Mutating an antibody Fv against a Pseudomonas carrier domain-containing protein

Target (residues cited without a prefix): MPVTREDIVDVIRKAKAIEAPDRLRPELSITEQGVDSLGLFSIVLAVQDAYGITNNDAEVDQLQTLDDLVAYANTHSA

Starting Fv (heavy chain H: and light chain L:, each numbered sequentially): VH: EVQLQQSGPELEKPGASVKISCKASGYTFTSGEINWVKQSNGKSLEWIGNIYPSSGKTSYNQKFKGRATLTVDKSSSTAYMQLKSLTSEDSAVYYCARIRLLYLALGYWGQGTTLTVSS VL: DIQMTQSPASLSASVGETVTITCRASKNIHMLLAWYQQKQGKSPQLLVYNANKLAEGVPSRFSGSGSGTQFSLKINSLQPEDFGSYYCQHSLDLPYTFGGGTKLEIK

Backbone model:
């Protein structure tokens, strides 16, 4: 089953990575919406943990939006 | 490849202002924060502040608040640091640097800009 | 502000020796510590992130260790290209702060 926006929002919520993840506009930069680097770090770690993803390369540095995280999870989940 | 290219050396008098540029290439400029670091006497490193190019949001070290101003120009992928009311203690090398996300560490550094403030 | 206390401030060693540089944080920073190398006349470069992970391209003779408030950088079999200055830095919260640096001189 493909990973959805709501699946990623659920992961972020359960990890308590940020407040009110439901309010994230999925096409806009997460840091543009007031999340700092530690918050984005926490979000990415939560997603990696939820889907068993272990890469830590330049692809990860380019993750900016909720939609980027959805695509990332779909690409790397078996 | 990620590059941060800074503007050249500056010589100023006390009381003046200076603006240093940091042009980024090789990555999506809005993908992370740009940090500014002062190195005094070739040794001491101090964080000045950061800016998120995506939003323009800034945070400053209290030591520099009110004197340092960080801005970005998204269209040229360039970050700027302006420092005003210069004193001889501002003589230093200034770096821009970019966080690598899962490192939470400054993985990319500019070449540095030397500022000399002399009377 | 979190204070980072780094020691020693300077160190002389011969090629082939093993050296250890230490860094202490004034509060628990978990594993959010980086080490940087700065060769004379150059920008700092990341060596270690997350306390014990080597940045890309860093030789395996470097190793980082520690967590919480006490951290170490170890350089095994010191090479001539390793001389320069070393800095620790925390990224737990703002402001980011650096250790005072360790100048490593090769005898």
């Amino acid at each position: 089953m493909p990973v959805t926006r709501e699946d990623i929002v659920d992961v972020i919520r359960k990890a308590k990575a940020i407040e009110a993840p439901d309010r994230l506009r999925p096409e806009l930069s997460i840091t543009e919406q007031g999340v700092d680097s530690l918050g984005l770090f926490s979000i990415v770690l939560a997603v990696q943990d939820a889907y068993g993803i272990t890469n830590n390369d330049a692809e990860v540095d380019q993750l900016q939006t909720l939609d980027d995280l959805v695509a990332y999870a779909n690409t790397h989940s078996a | 490849e990620v590059q941060l290219q800074q503007s050249g050396p500056e010589l100023e008098k006390p009381g003046a202002s200076v603006k240093i540029s940091c042009k980024a290439s090789g990555y999506t400029f809005t993908s992370g924060e740009i940090n500014w670091v002062k190195q005094s006497n070739g040794k001491s490193l101090e964080w000045i502040g950061n800016i998120y190019p995506s939003s323009g949001k800034t945070s400053y070290n209290q030591k520099f608040k009110g004197r340092a101003t960080l801005t970005v120009d998204k269209s040229s992928s360039t970050a700027y640091m302006q420092l005003k009311s210069l004193t001889s203690e501002d003589s230093a090398v200034y770096y821009c640097a970019r966080i690598r996300l899962l490192y939470l560490a400054l993985g990319y550094w500019g070449q540095g800009t030397t500022l000399t403030v002399s009377s | 502000d979190i204070q980072m206390t780094q020691s020693p401030a300077s160190l002389s060693a011969s090629v082939g020796e093993t050296v250890t540089i230490t860094c202490r944080a004034s509060k628990n920073i978990h594993m959010l510590l980086a080490w940087y190398q700065q060769k004379q006349g150059k920008s700092p470069q990341l060596l270690v992130y997350n306390a014990n992970k080597l940045a890309e391209g860093v030789p395996s003779r470097f190793s980082g260790s520690g967590s919480g408030t006490q951290f170490s950088l170890k350089i095994n079999s010191l090479q001539p290209e390793d001389f320069g200055s070393y800095y620790c830095q925390h990224s737990l919260d703002l402001p980011y702060t650096f250790g005072g640096g360790t100048k490593l001189e090769i005898k």

All structures and binding effects here are model predictions, and experiments might show otherwise.

1. What does H:Y52D/H:L101I do to the starting design? H:Tyr52, in CDR-H2, packs against target Thr31 and Asp36 and hydrogen-bonds to Ser37; H:Leu101, in CDR-H3, rests on helical Leu40, Phe41 and Val44. Predicted affinity falls, and no reliable pose emerges. Replacing a ring with a carboxylate near Asp36 may be costly, though either mutation could be responsible.

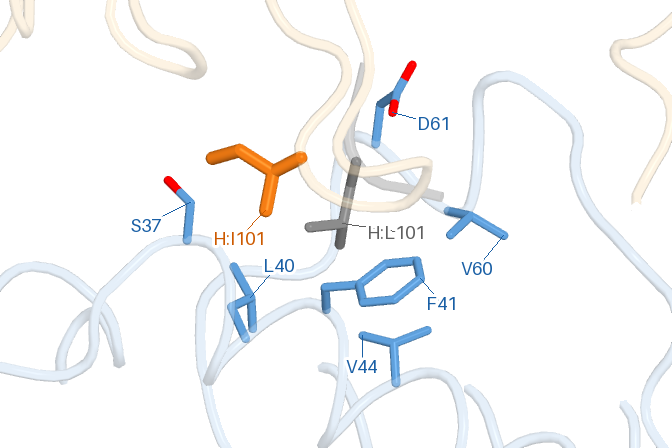
H:L101I near target Leu40, Phe41 and Val44, with the old side chain gray, the new one orange and target residues blue. In every panel, a dashed line is a polar contact in that particular model; the discussion ignores those that don't recur across predictions.

2. How does H:S54R/L:L92I fare? H:Ser54 hydrogen-bonds to Thr31 and the Glu32 backbone, while L:Leu92 only grazes Leu38. The predicted effect is strongly negative. The complex cannot be modelled confidently; perhaps arginine is too bulky for the serine's niche, despite the acid nearby.

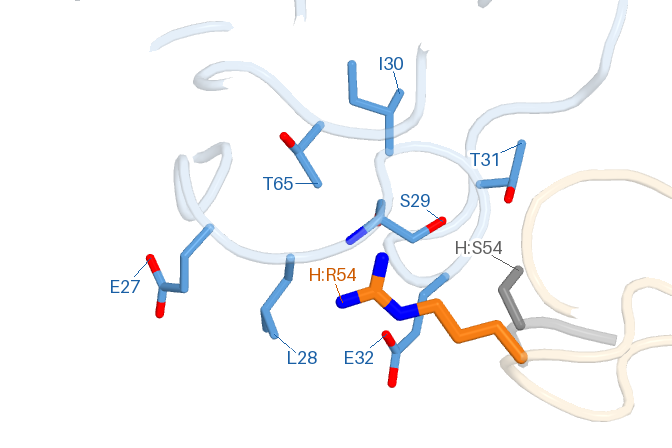
H:S54R laid onto the earlier pose, near target Thr31 and Glu32.

3. What about H:K57R/L:H30N? H:Lys57 in CDR-H2 just reaches Gly34, and L:His30 has no lasting target contact. This variant is a better predicted binder and becomes the baseline. H:Arg57 lies against Gly34 and hydrogen-bonds to the backbone of Thr31 and Val35, while L:Asn30 stays clear. Arginine's several hydrogen-bond donors suit exposed carbonyls, making it the likelier contributor.

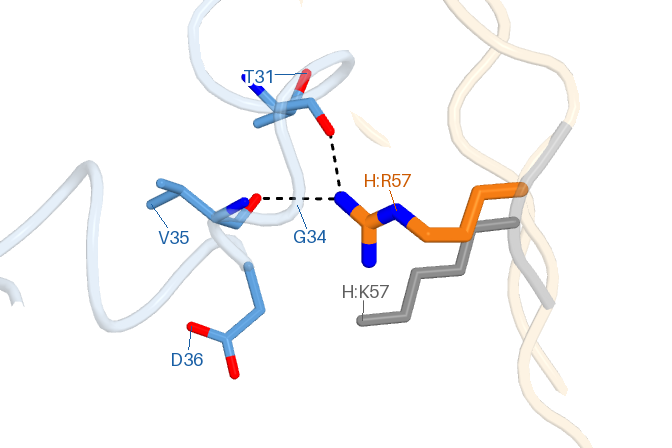
H:K57R beside target Thr31, Gly34 and Val35.

4. Where does H:S31Y/H:R57S lead? H:Ser31 in CDR-H1 bonds to the Asp61 backbone and touches Gln62 and Gln64; H:Arg57 holds its backbone partners. Predicted affinity falls. H:Ser57 loses contact, and although H:Tyr31 still meets both glutamines, H:Thr28 and H:Thr30 lose their hydrogen bonds to them. The ring may displace its own loop.

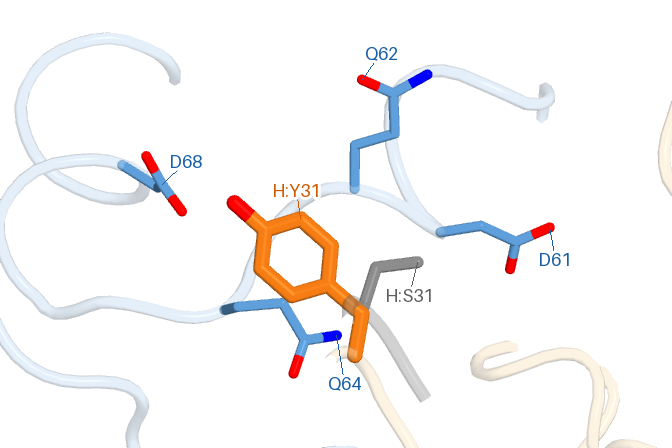
H:S31Y near target Asp61, Gln62 and Gln64.

5. What happens with H:R57Y/H:L101I? The arginine bonds to Thr31 and Val35, and the leucine covers Leu40, Phe41 and Val44. The result is a poorer predicted binder. H:Tyr57 finds no steady partner, H:Ile101 misses Val44, and H:Leu102 comes off Phe41. Isoleucine, branching closer to the backbone, may fit this hydrophobic patch less well.

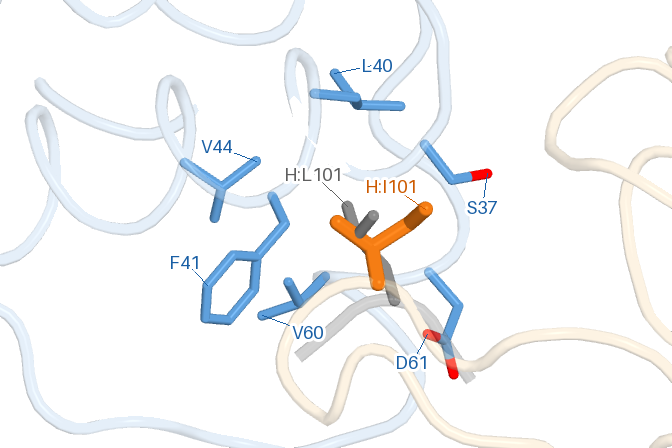
H:L101I against target Leu40, Phe41 and Val44.

6. How does the target receive H:S31D/H:S55D? H:Ser31 contacts Asp61, Gln62 and Gln64, and H:Ser55 sits against Glu32. Predicted affinity falls sharply. H:Asp31 keeps only Gln64, H:Asp55 hardly meets Glu32, and H:Thr28 and H:Thr30 again lose their bonds. Both new carboxylates lie near target acids, so repulsion is plausible.

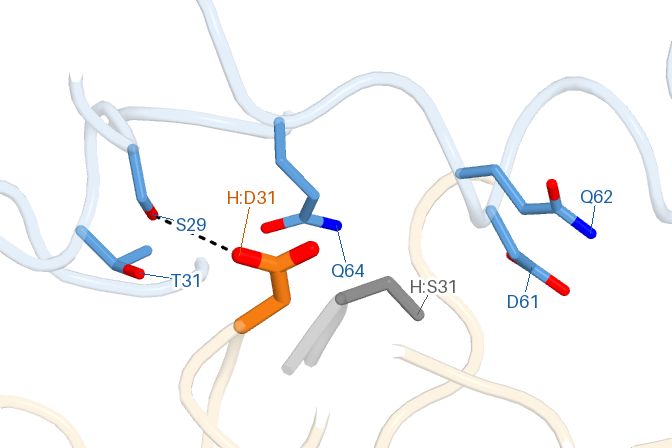
H:S31D near target Asp61, Gln62 and Gln64.

7. What follows from H:R57N/H:L104I? H:Arg57 spans the Thr31 to Val35 stretch, and H:Leu104 in CDR-H3 lies on Ser37, Leu38 and Phe41. The predicted effect is negative. H:Asn57 makes no stable contact, probably for lack of reach, while H:Ile104 gives up Ser37 and H:Leu102 leaves Leu45.

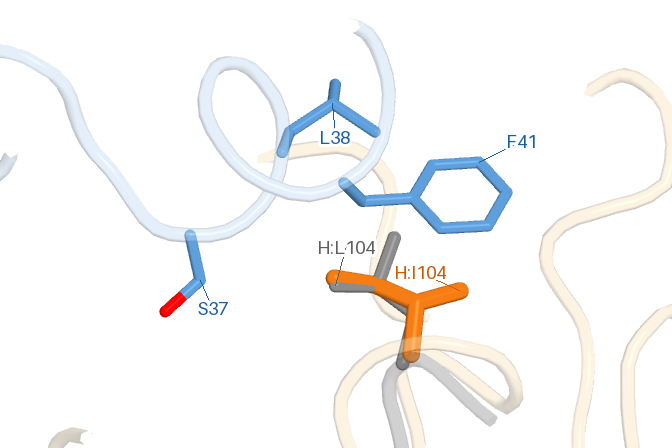
H:L104I beside target Ser37, Leu38 and Phe41.

8. What does H:Y52D/H:R57S bring? Between them, these CDR-H2 residues hydrogen-bond to Thr31, Val35 and Ser37. The variant is a much poorer predicted binder, with no dependable pose. Shortening both side chains presumably strips away much of the loop's grip.

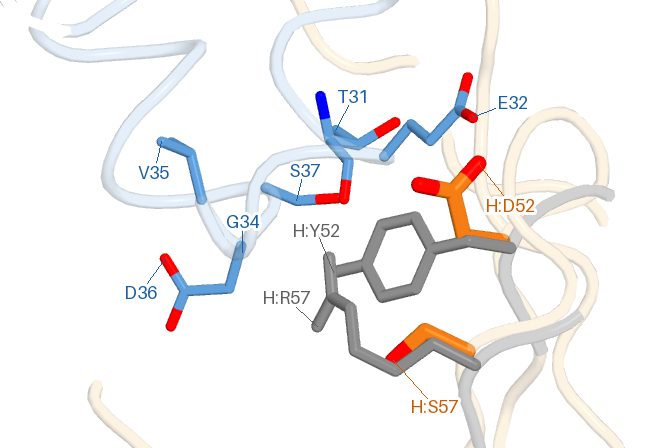
H:Y52D/H:R57S laid onto the earlier pose, near target Thr31, Val35, Asp36 and Ser37.

9. And H:E33M/H:L102T? H:Glu33 in CDR-H1 hydrogen-bonds to Ser37, while H:Leu102 in CDR-H3 touches Phe41, Val44, Leu45, Asn56 and Val60. Predicted affinity falls steeply, and the pose is uncertain. Methionine is a poor substitute for a carboxylate as a hydrogen-bond acceptor, but its share of the loss cannot be separated from threonine's.

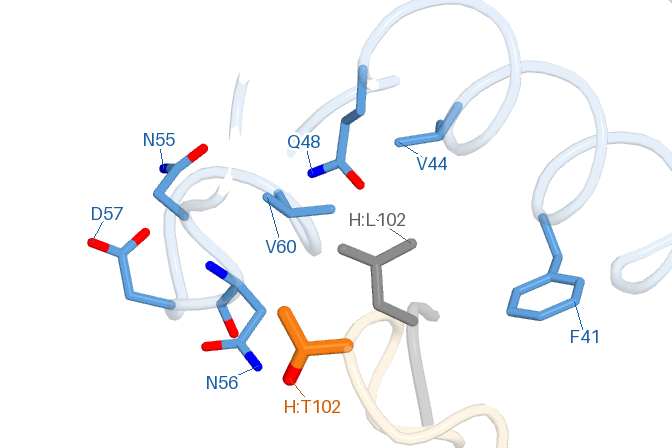
H:L102T laid onto the earlier pose, near target Phe41, Val44, Asn56 and Val60.

10. How does H:Y52N/H:L104I compare? Both original residues meet Ser37, the tyrosine through hydrogen bonds and the leucine through packing. The predicted effect is heavily negative, with no trustworthy pose. Asparagine is neutral, so charge alone seems unlikely to explain the losses among H:Tyr52 variants; the ring's size may matter.

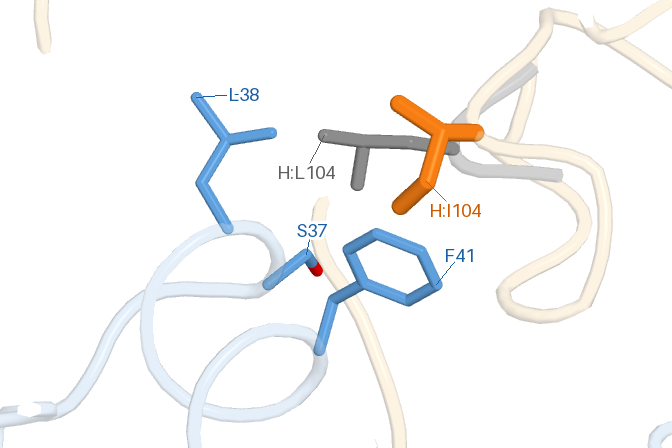
H:L104I near target Ser37, Leu38 and Phe41.

11. What comes of H:T28N/L:I29V? H:Thr28 in CDR-H1 bonds to Gln62 through both backbone and side chain, and L:Ile29 has no steady target contact. Predicted affinity rises, and this becomes the baseline. H:Asn28 retains only the backbone bond and L:Val29 stays out of contact, so the contacts do not explain the gain.

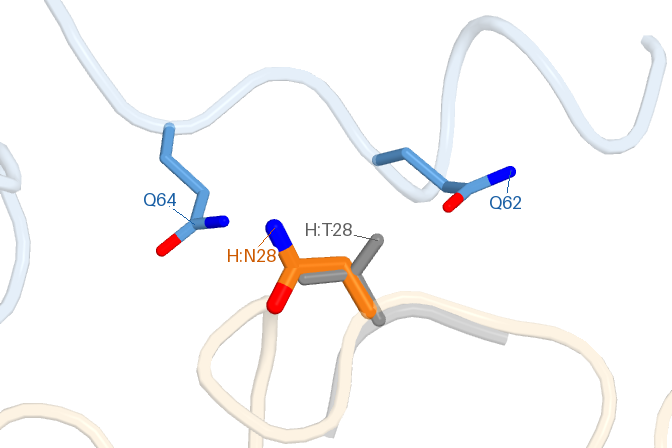
H:T28N beside target Gln62 and Gln64.

12. What is the effect of H:S31D/H:L102G? H:Ser31 nestles against Gln62 and Gln64, and H:Leu102 stretches from the Phe41 helix to Asn56 and Val60. This is a far poorer predicted binder, and its placement is unresolved. Aspartate near Asp61 is again suspect, and glycine removes side-chain contacts while possibly loosening CDR-H3.

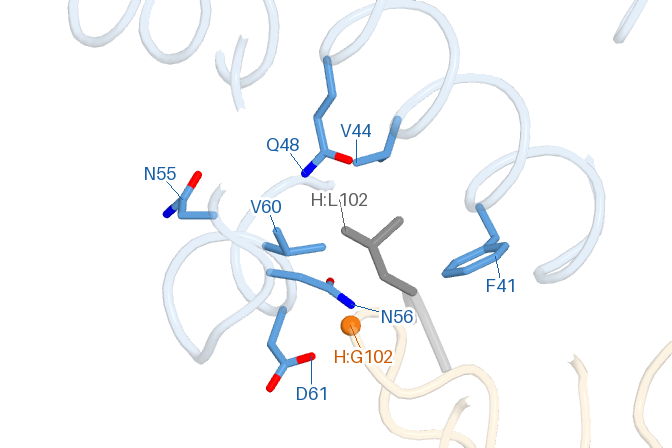
H:L102G near target Phe41, Val44, Asn56 and Val60.

13. How does H:I99L/H:L102S turn out? H:Ile99 in CDR-H3 skims Asp61, while H:Leu102 packs against Phe41, Val44, Leu45, Asn56 and Val60. Predicted affinity rises greatly, giving a new baseline. H:Ser102 bonds through its backbone to Asn56 and Asp61 and through its hydroxyl to Asp61, still touching Val60; H:Leu99 merely brushes Ser37. This polar network probably outweighs the lost packing. Glycine lacks the hydroxyl and threonine adds bulk, but each came with a different partner mutation, so the comparison is loose.

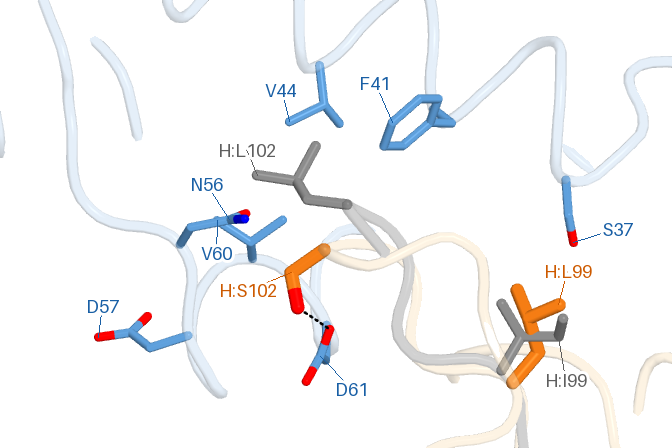
H:I99L/H:L102S near target Ser37, Asn56, Val60 and Asp61.

14. What does H:L104F/L:Y49R do? H:Leu104 covers Ser37, Leu38 and Phe41, and framework residue L:Tyr49 now only grazes Asn56. Predicted affinity is essentially unchanged, so the baseline stays. H:Phe104 keeps the same partners and L:Arg49 scarcely reaches Asp57. The patch appears to accommodate a ring without rewarding it.

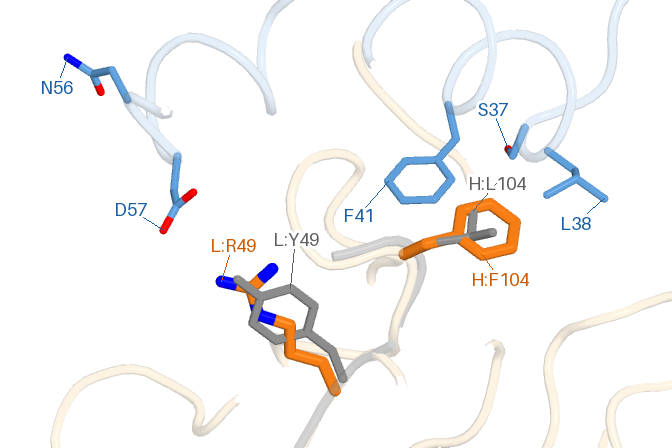
H:L104F/L:Y49R near target Ser37, Leu38, Phe41, Asn56 and Asp57.

15. What about H:N28T/H:Y103S? H:Asn28 holds Gln62 by its backbone, and H:Tyr103 in CDR-H3 lightly touches Phe41 and Asn56. The predicted effect is positive, and both mutations join the baseline. The restored H:Thr28 regains its side-chain bond to Gln62, H:Ser103 just brushes Phe41, and H:Leu101 picks up Val44. Either the recovered bond or a less crowded CDR-H3 could account for the gain.

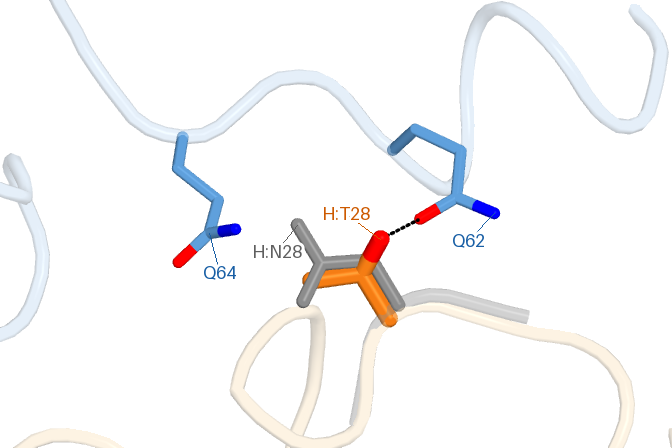
H:N28T beside target Gln62 and Gln64.

16. Where does H:S31G/H:L101I leave the design? H:Ser31 packs against Gln62 and Gln64; H:Leu101 contacts Leu40, Phe41, Val44, Val60 and Asp61. Predicted affinity falls. H:Gly31 makes only faint contact, and H:Ile101 keeps Leu40 and its backbone bond to Asp61 but trades its other packing for Ser37. H:Ser102 also lets go of Asn56, suggesting that CDR-H3 shifts.

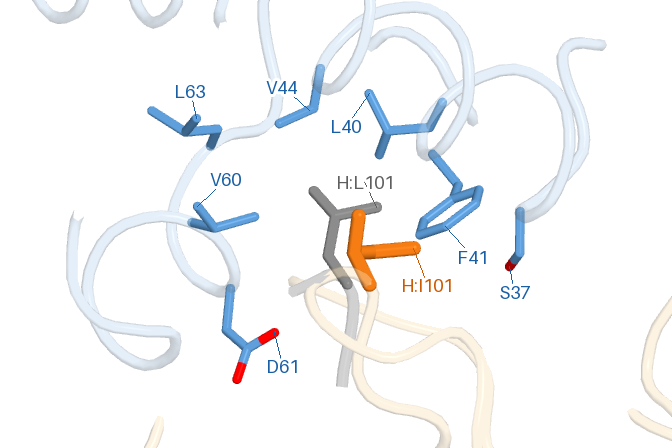
H:L101I near target Ser37, Leu40, Phe41, Val44, Val60 and Asp61.

The best design is variant 15, which carries H:K57R/H:I99L/H:L102S/H:Y103S/L:I29V/L:H30N. It is a far better predicted binder than the start, with a confidently modelled interface.

Final sequence: VH: EVQLQQSGPELEKPGASVKISCKASGYTFTSGEINWVKQSNGKSLEWIGNIYPSSGRTSYNQKFKGRATLTVDKSSSTAYMQLKSLTSEDSAVYYCARLRLSSLALGYWGQGTTLTVSS VL: DIQMTQSPASLSASVGETVTITCRASKNVNMLLAWYQQKQGKSPQLLVYNANKLAEGVPSRFSGSGSGTQFSLKINSLQPEDFGSYYCQHSLDLPYTFGGGTKLEIK

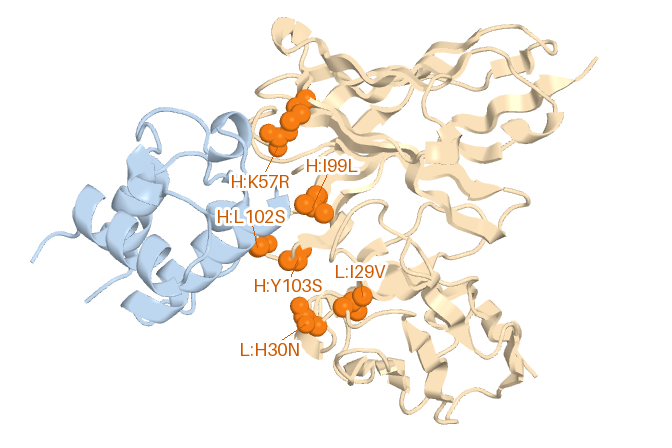
The whole final complex, with the target pale blue, the binder pale orange and side chains that differ from the start as orange spheres.

Against this target, the predictions favor a heavy-chain interface with a hydrophobic center and polar edges. H:Leu101 covers Leu40, Phe41, Val44 and Val60, while H:Leu104, or possibly phenylalanine there, covers Leu38 and Phe41. Asp61 takes a salt bridge from H:Arg100 and hydrogen bonds from the small, polar H:Ser102, which also engages Asn56. H:Tyr52 and H:Glu33 bond to Ser37, and the long H:Arg57 reaches the backbone of Thr31 and Val35. Small hydroxyl side chains suit the rest: H:Thr28, H:Thr30 and H:Ser31 at Gln62 and Gln64, and H:Ser54 and H:Ser55 at Glu32.

The predictions disfavor new aspartates near the target's acids, bulk at H:31 or H:54, glycine at H:31 or H:102, isoleucine at H:101 or H:104, and giving up H:Tyr52 or H:Arg57. Because mutations always came in pairs, each of these preferences is an inference, firmest where it recurs with different partners.